Editing a nanobody against a MoaD/ThiS family protein

The target is a MoaD/ThiS family protein from Sphingomonadales.

Target sequence: MTDGKEARLQIELCGRLADPCGRVVEIAVPDAGLSVTAMLAALEQTHPALRQPLARGRIRACINEVVAPRDAWVAPGDLVALFPPVSGG

Starting nanobody, numbered sequentially rather than by an antibody scheme: EVQLVESGGGVVQPGGSLRLSCAASGFTSSRAVNYWYRQAAGIERELIATIDINGRTRYVDSVKGRFTISRDNSENTMYLQMNSLRAEDTGLYYCARFYIDFDGASYWGQGTLVTVSS

The predicted pose of the binder on its target:
């Protein structure tokens, strides 16, 4: 028996990250939030086409317009954007 | 079916210690975010500690340095070690899990009571 009550988190995918799934994707997250690390794992699980791009790169996460480390906390309602690596290939 | 069962609550004097356990059954996965909450009478449930999928931990300020969350990787059990307990730590303690690789849902235990009384 579950409470089953998950919030939704919208994640903006910037640059070439938008190619597989579009510019905005949505995932289920706990009301209490989760780390960027766990958010990325959940994103890969629900959107497998993003697995390779997310695994290859030093993807930057911004939360509410601030660059955030992988252990930063993300809550429902936060503005989340992911950016491809800057190395410019 | 996924079930979480807390244990280890009890009555303890201020300054004492307790260790809570949360045993999960019905699905065996290491890709979960684990949470401890507490709820004092008349107050909304408060998130107090988390252990992430990679083992990193977070705590609210009121329990930092006194409480330690941990996880047994092989048995789907997590723990909350509570040291230097205070009267304000009294309440129902709940564990919860968010499973990334099962259904992306959160599951809750029924709670275990901790009473800190002088």
């Amino acid at each position: 028996m579950t409470d089953g009550k998950e919030a939704r988190l919208q994640i903006e995918l910037c640059g070439r990250l938008a190619d597989p799934c579009g510019r905005v994707v949505e995932i289920a997250v706990p009301d209490a939030g989760l780390s960027v690390t766990a958010m990325l794992a959940a994103l890969e699980q629900t959107h497998p086409a993003l697995r390779q791009p997310l695994a290859r790169g030093r993807i930057r996460a911004c939360i509410n317009e601030v660059v955030a480390p992988r252990d930063a906390w993300v809550a429902p309602g936060d503005l989340v954007a992911l950016f491809p690596p800057v190395s410019g290939g | 079916e996924v079930q979480l069962v807390e244990s280890g609550g009890g009555v303890v004097q201020p300054g004492g210690s307790l260790r809570l356990s949360c045993a999960a059954s019905g699905f065996t996965s290491s890709r979960a975010v684990n949470y401890w909450y507490r709820q004092a009478a008349g107050i909304e449930r408060e998130l107090i500690a988390t252990i992430d999928i990679n083992g990193r931990t977070r705590y609210v300020d009121s329990v930092k340095g006194r409480f330690t969350i941990s996880r047994d990787n092989s048995e789907n059990t997590m723990y909350l070690q509570m040291n230097s307990l205070r009267a304000e730590d009294t309440g129902l303690y709940y564990c919860a899990r968010f499973y990334i690789d099962f259904d992306g849902a959160s599951y809750w235990g029924q709670g275990t009571l901790v009473t800190v009384s002088s």

Nothing here is measured in a lab: structures and outcomes alike are computed predictions.

Trial 1 gives the binder leucine in place of Asp52 and glutamine in place of Arg56 in CDR2, plus valine in place of Ile100 in CDR3. Asp52 hydrogen-bonds to target Ser35, Arg56 forms a salt bridge with target Asp71, and Ile100 rests on target Ala38 and Ala41. The binder is predicted to hold on far more loosely than the running best, here the starting design. No reliable pose emerges, perhaps because two polar pairings are disturbed together.

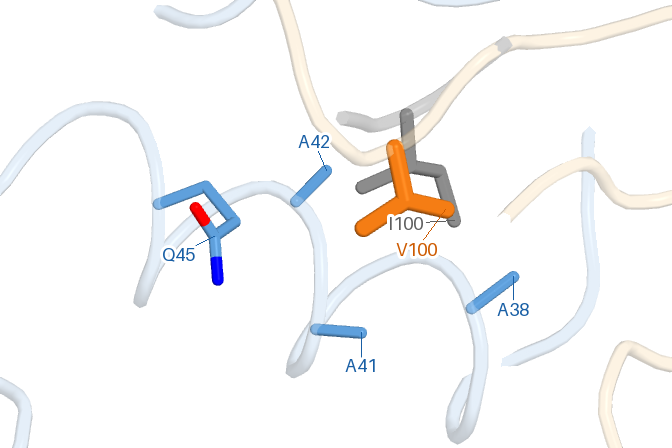
Valine in place of Ile100 near target Ala38 and Ala41, with the old side chain gray, the new orange and target residues blue. Throughout, dashed lines are the polar contacts of just the one model drawn; the description keeps to bonds found in a majority of the models.

Trial 2 puts tyrosine in place of Asp52, the partner of target Ser35, and isoleucine in place of Arg58, which lies against target Trp73. Predicted affinity takes a large loss. The model cannot place this variant, so crowding by the tyrosine is only a guess.

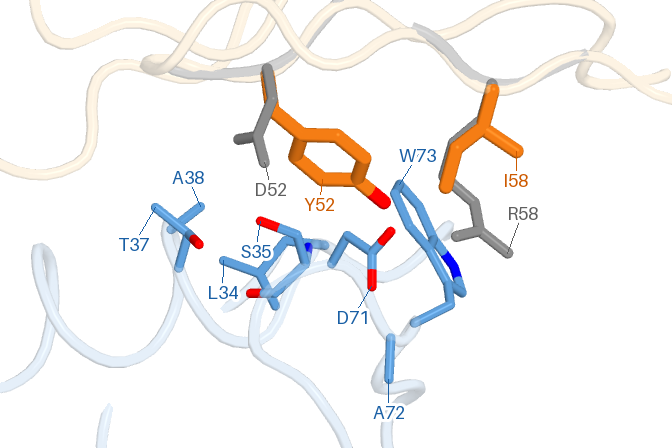
Tyrosine and isoleucine at binder positions 52 and 58, overlaid on the earlier pose near target Ser35 and Trp73.

Trial 3 has lysine in place of Arg31, proline in place of Ile53 and threonine in place of Ser106. On the target, Arg31 (CDR1) grazes Ala41 and Gln45, Ile53 covers Thr37 and Ala38, and the Ser106 backbone bonds to Glu6. Affinity will probably decrease sharply. The pose is uncertain, though proline may distort CDR2.

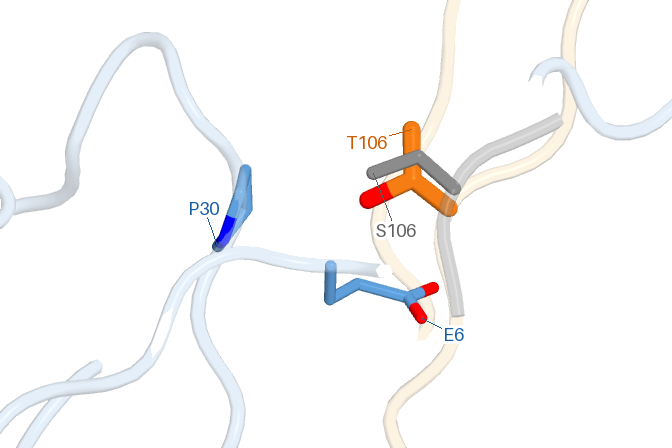
Threonine in place of Ser106 near target Glu6 and Pro30.

Trial 4 edits CDR3: tyrosine in place of Phe98, lysine in place of Gly104 and valine in place of Tyr107. Phe98 sits on target Ala28, Val29, Pro30 and Leu34, Gly104 skims target Glu6 and Ala28, and Tyr107 meets target Thr2. Predicted affinity is badly compromised. No dependable pose results; the nonpolar patch may dislike an added hydroxyl or nearby charge.

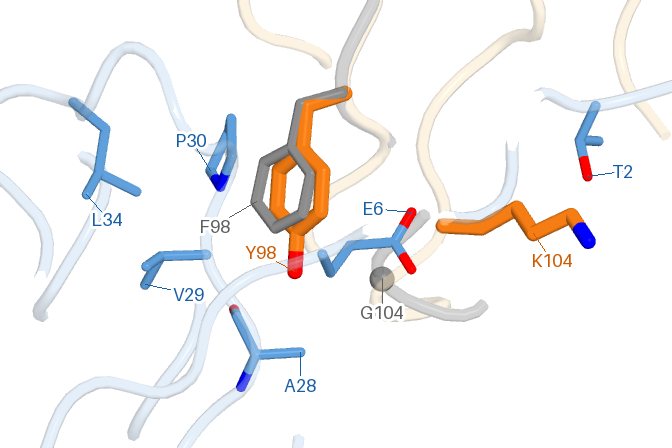
Tyrosine and lysine at binder positions 98 and 104, overlaid on the earlier pose near target Ala28 and Leu34.

Trial 5 puts arginine in place of Ala105, which brushes target Glu6, and isoleucine in place of Tyr107, which leans on target Thr2. The binder is predicted to be tighter, and both edits enter the running best. Arg105 still only brushes Glu6 and Ile107 has no lasting partner, so the contacts do not explain the gain.

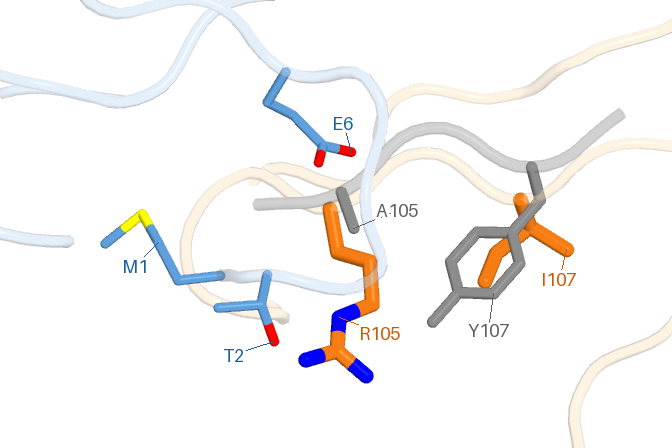
Arginine and isoleucine at binder positions 105 and 107, with target Thr2 and Glu6.

Trial 6 uses leucine in place of both Ile53, on target Thr37 and Ala38, and Gly104, just reaching target Glu6 and Ala28. Next to the running best, the variant is predicted to bind far worse. Without a trustworthy pose, neither leucine can be singled out.

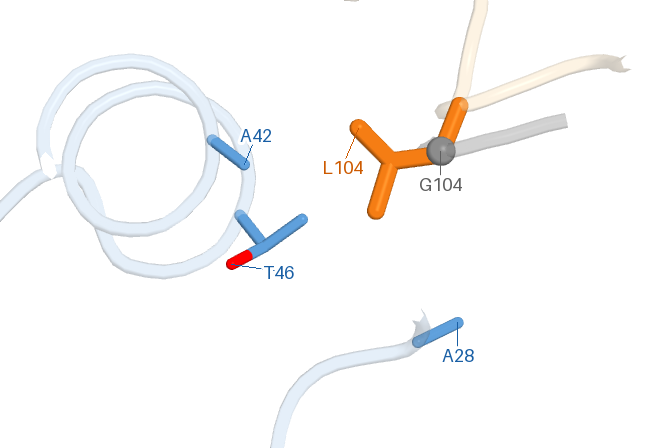
Leucine in place of Gly104 near target Ala28, Ala42 and Thr46.

Trial 7 has alanine in place of Arg56, glutamate in place of Ile100 and lysine in place of Gly104. In the running best, Arg56 only grazes target Asp71, Ile100 lies along target Ala41, Ala42 and Gln45, and Gly104 makes its faint contacts. The modelled hold becomes much looser. No pose settles, plausibly because charged groups suit the alanine-rich helix face poorly.

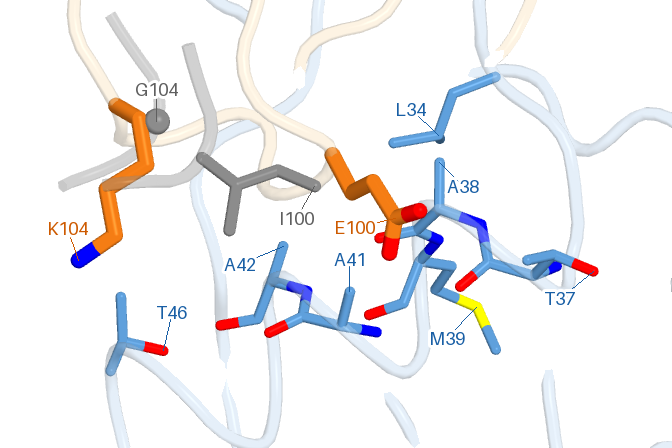
Glutamate and lysine at binder positions 100 and 104, overlaid on the earlier pose near target Ala41 and Ala42.

Trial 8 pairs leucine in place of Ile53, on target Thr37 and Ala38, with threonine in place of Ser106, now bonded to target Glu6 through backbone and side chain. The result is a predicted affinity loss. Thr106 keeps those bonds and adds packing, whereas Leu53 loses Thr37, suggesting that isoleucine's branching fits the helix better.

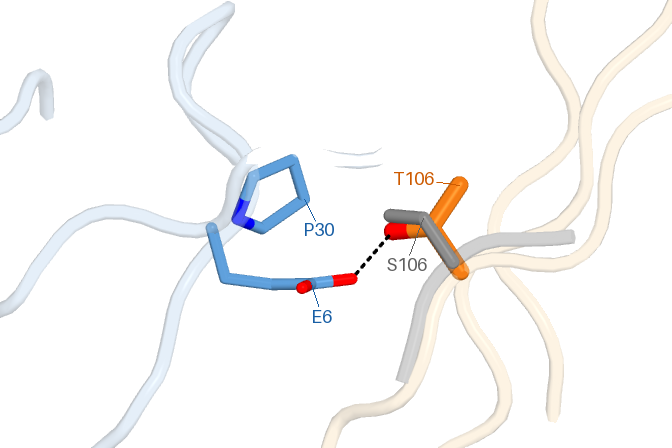
Threonine in place of Ser106 beside target Glu6 and Pro30.

Trial 9 puts asparagine in place of Arg58 and threonine in place of Asp101. Arg58 lies on target Trp73 and bonds to the target Asp71 backbone, while Asp101 skims target Gln45. Affinity is expected to fall steeply. Thr101 stays peripheral and Asn58 makes no steady contact, so arginine's reach probably matters.

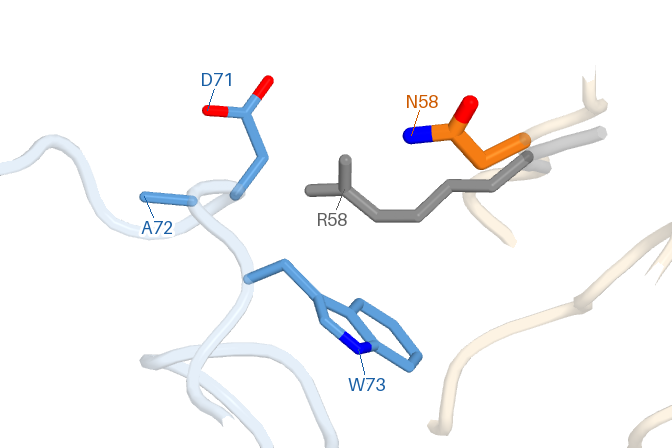
Asparagine in place of Arg58 near target Asp71 and Trp73.

Trial 10 has asparagine in place of Asp101, at the edge of target Gln45, and isoleucine in place of Ser106, the partner of target Glu6. Computed affinity is compromised. Ile106 keeps the backbone bond and meets target Lys5, Glu6 and Pro30, and binder Phe98 and Trp108 gain contacts. That apparently cannot repay losing the hydroxyl's bond and, elsewhere, the bond from binder Arg58.

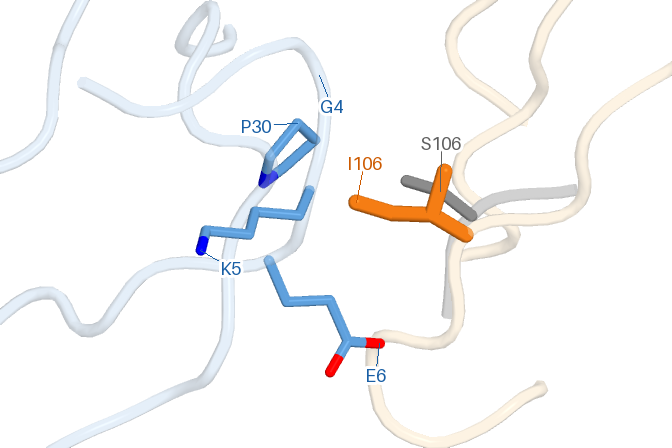
Isoleucine in place of Ser106 near target Lys5, Glu6 and Pro30.

Trial 11 brings lysine in place of Asn54, asparagine in place of Arg56 and leucine in place of Gly104. The old residues lightly touch target Thr37, Asp71, and Glu6 with Ala28, respectively. The binder is predicted to be far looser than the running best. Its placement is too uncertain for contacts to explain why.

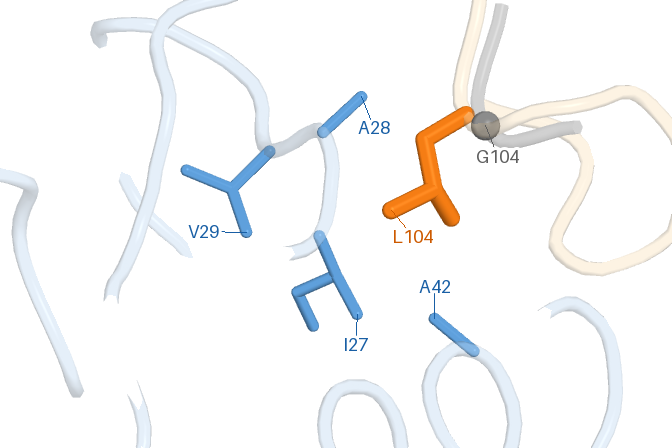
Leucine in place of Gly104, overlaid on the earlier pose near target Ala28 and Ala42.

Trial 12 has threonine in place of Arg31, leucine in place of Phe98 and lysine in place of Ser106. Arg31 now hydrogen-bonds to target Gln45 and the Ala41 backbone, Phe98 covers the patch around target Val29, and Ser106 holds target Glu6. Beside the running best, modelled binding is far worse. There is no convincing pose, perhaps because three separate footholds change at once.

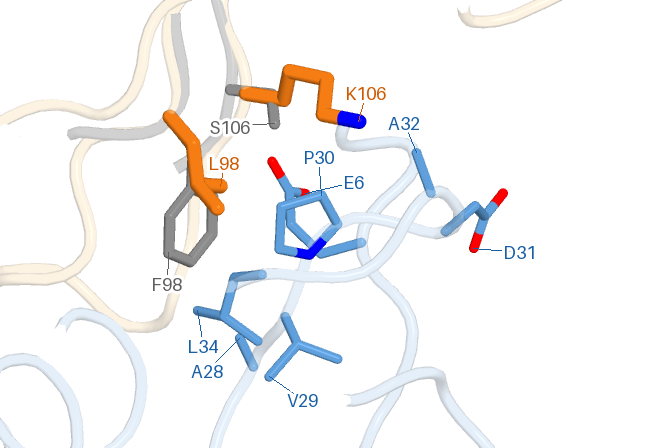
Leucine and lysine at binder positions 98 and 106, overlaid on the earlier pose near target Glu6 and Pro30.

Trial 13 puts arginine in place of both Ile100, on the target helix, and Ser106, at target Glu6. The binder is expected to hold on much more loosely. The pose is unresolved; long charged side chains may not fit where compact ones sat.

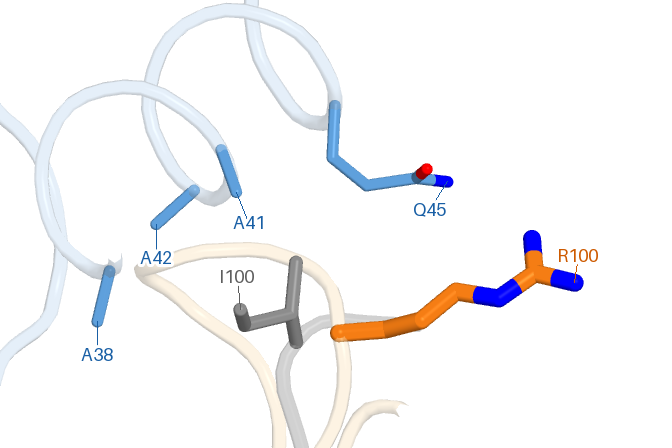
Arginine in place of Ile100, overlaid on the earlier pose near target Ala41 and Gln45.

Trial 14 uses phenylalanine in place of Arg31, valine in place of Tyr35 and methionine in place of Gly104. Arg31 bonds to the target helix and Gly104 hardly engages. Tyr35, in CDR1, touches target Pro30 and Trp73 and bonds to the target Gly33 backbone. A large affinity loss is predicted. No firm pose appears, and valine presumably cannot span tyrosine's site.

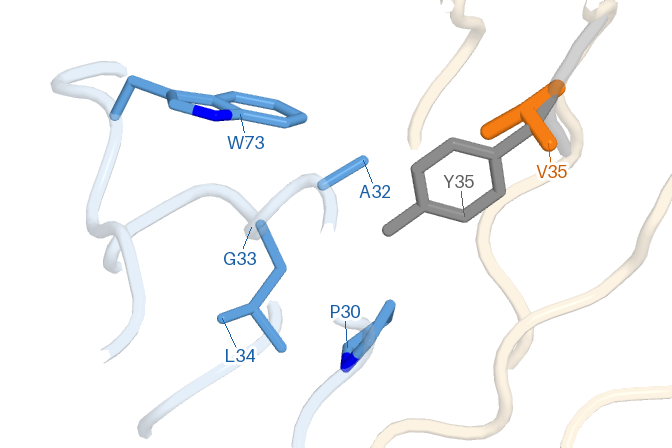
Valine in place of Tyr35, overlaid on the earlier pose near target Pro30, Gly33 and Trp73.

Trial 15 has phenylalanine in place of Tyr35, lysine in place of Arg58 and histidine in place of Ser106. The originals hydrogen-bond to target Gly33, Asp71 and Glu6, respectively. Affinity will probably drop a long way. Phe35 and Lys58 keep their packing and His106 meets target Pro30, but all those bonds vanish, suggesting that packing alone is insufficient.

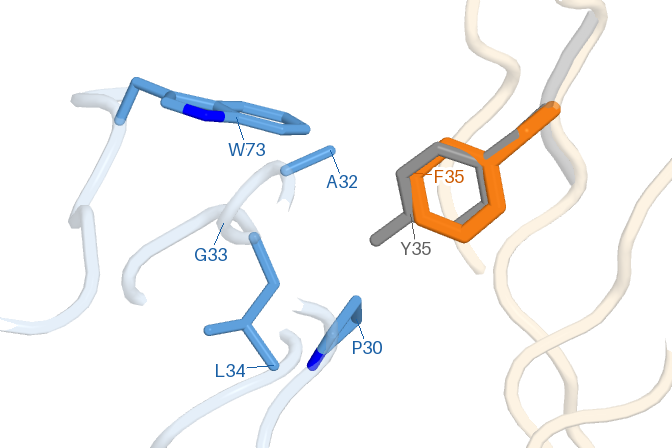
Phenylalanine in place of Tyr35 near target Pro30, Gly33 and Trp73.

Trial 16 puts glycine in place of Asp103, leucine in place of Gly104 and threonine in place of Ser106. Asp103 grazes target Ala28 and Thr46, Gly104 skims target Glu6 and Ala28, and Ser106 bonds to Glu6. Predicted affinity is improved, and all three edits join the running best. Leu104 nestles against target Ala28, Ala42 and Thr46, while binder Ile100 gives up Ala42. Thr106 keeps the Glu6 bonds and adds packing. Gly103 has no steady contact, but its flexibility may help seat the leucine, which fared poorly in other combinations. No single edit can take the credit.

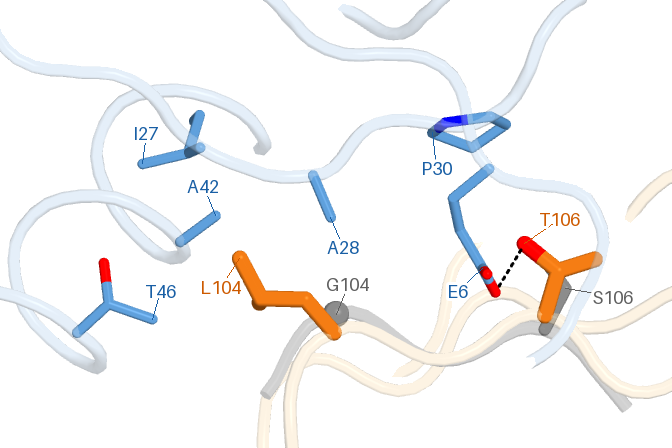
Leucine and threonine at binder positions 104 and 106, with target Glu6, Ala28, Ala42 and Thr46.

Trial 17 has histidine in place of Arg56, tyrosine in place of Leu104 and tryptophan in place of Thr106. Arg56 again forms its salt bridge with target Asp71, and the others make the contacts just described. The binder is predicted to be much looser. His56 loses the bridge, Tyr104 disengages, and Trp106 moves to target Gly4, Lys5 and Pro30. Binder Tyr37 and Phe98 also lose contacts, so the bulky rings may shift the interface.

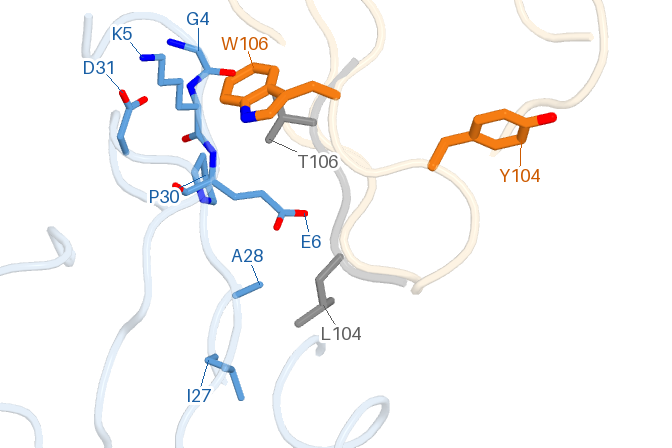
Tyrosine and tryptophan at binder positions 104 and 106, with target Gly4, Lys5, Ala28 and Pro30.

Trial 18 puts threonine in place of the binder's Ala32, which has no regular partner, and lysine in place of Asn54, which brushes target Thr37. The variant is predicted to bind about as well as the running best and is not kept. Thr32 stays unengaged and Lys54 rests on Thr37, apparently adding little. This tolerance makes the Arg56 edit a likelier culprit in trial 11, although the backgrounds differ.

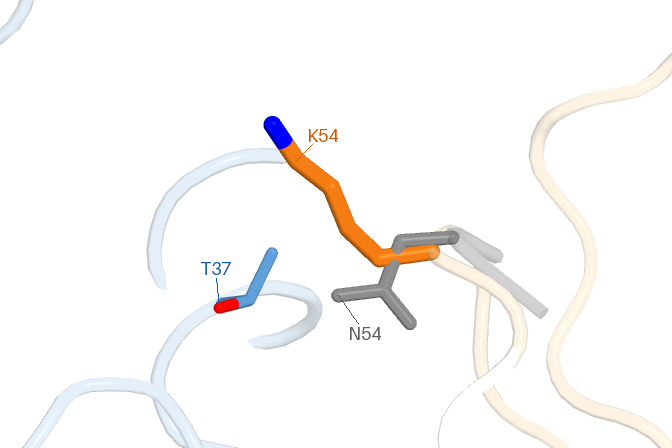
Lysine in place of Asn54 beside target Thr37.

Trial 19 has leucine in place of Phe98, which spans target Ala28, Val29, Pro30 and Leu34, and threonine in place of Asp101, at the edge of target Gln45. The predicted hold is looser than that of the running best. Thr101 stays marginal, Leu98 retains only Pro30, and binder Leu104 and Thr106 lose target Ala28 and the backbone bond, respectively. Despite new contacts with target Lys5, the smaller side chain probably underfills the patch.

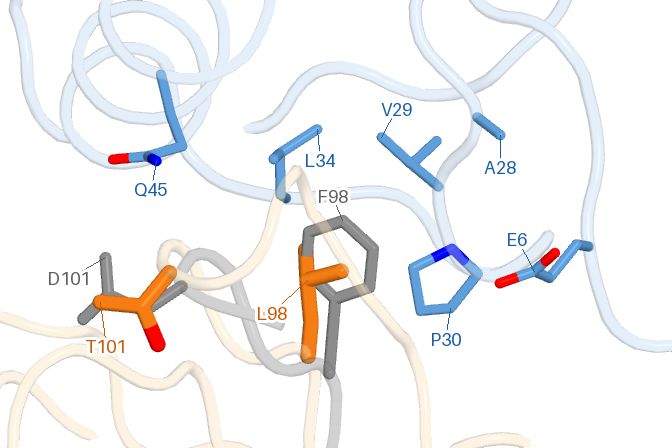
Leucine and threonine at binder positions 98 and 101, with target Pro30, Leu34 and Gln45.

The best design overall comes from trial 16. It carries Gly103, Leu104, Arg105, Thr106 and Ile107 and is predicted to bind far better than the start. In its confidently modelled interface, Arg105 forms a salt bridge with target Asp3.

Final sequence: EVQLVESGGGVVQPGGSLRLSCAASGFTSSRAVNYWYRQAAGIERELIATIDINGRTRYVDSVKGRFTISRDNSENTMYLQMNSLRAEDTGLYYCARFYIDFGLRTIWGQGTLVTVSS

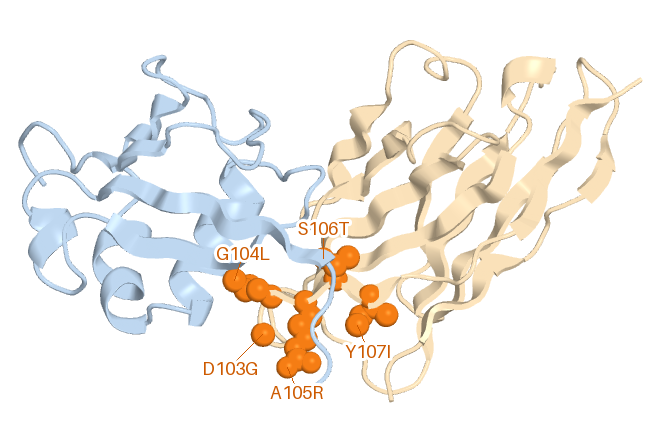
The final complex, target pale blue and binder pale orange, with side chains that differ from the start as orange spheres.

The predictions favor a nonpolar core on the binder: Phe98 on the patch around target Pro30, framework Tyr37 and Leu47 on target Ala32, and aliphatic Ile53, Ile100 and Leu104 along the target helix, the last alongside Gly103. Around it they favor specific polar partners: the Tyr35 hydroxyl for target Gly33, Asp52 for target Ser35, Arg31 for target Gln45, long Arg56 and Arg58 around target Asp71 and Trp73, and a small hydroxyl-bearing residue at 106 for target Glu6. They disfavor trading these hydrogen bonds for packing, shrinking Phe98, putting charge at 100 or 104, and crowding 104 or 106 with rings. Because every trial combines edits, each preference for a single position remains an inference.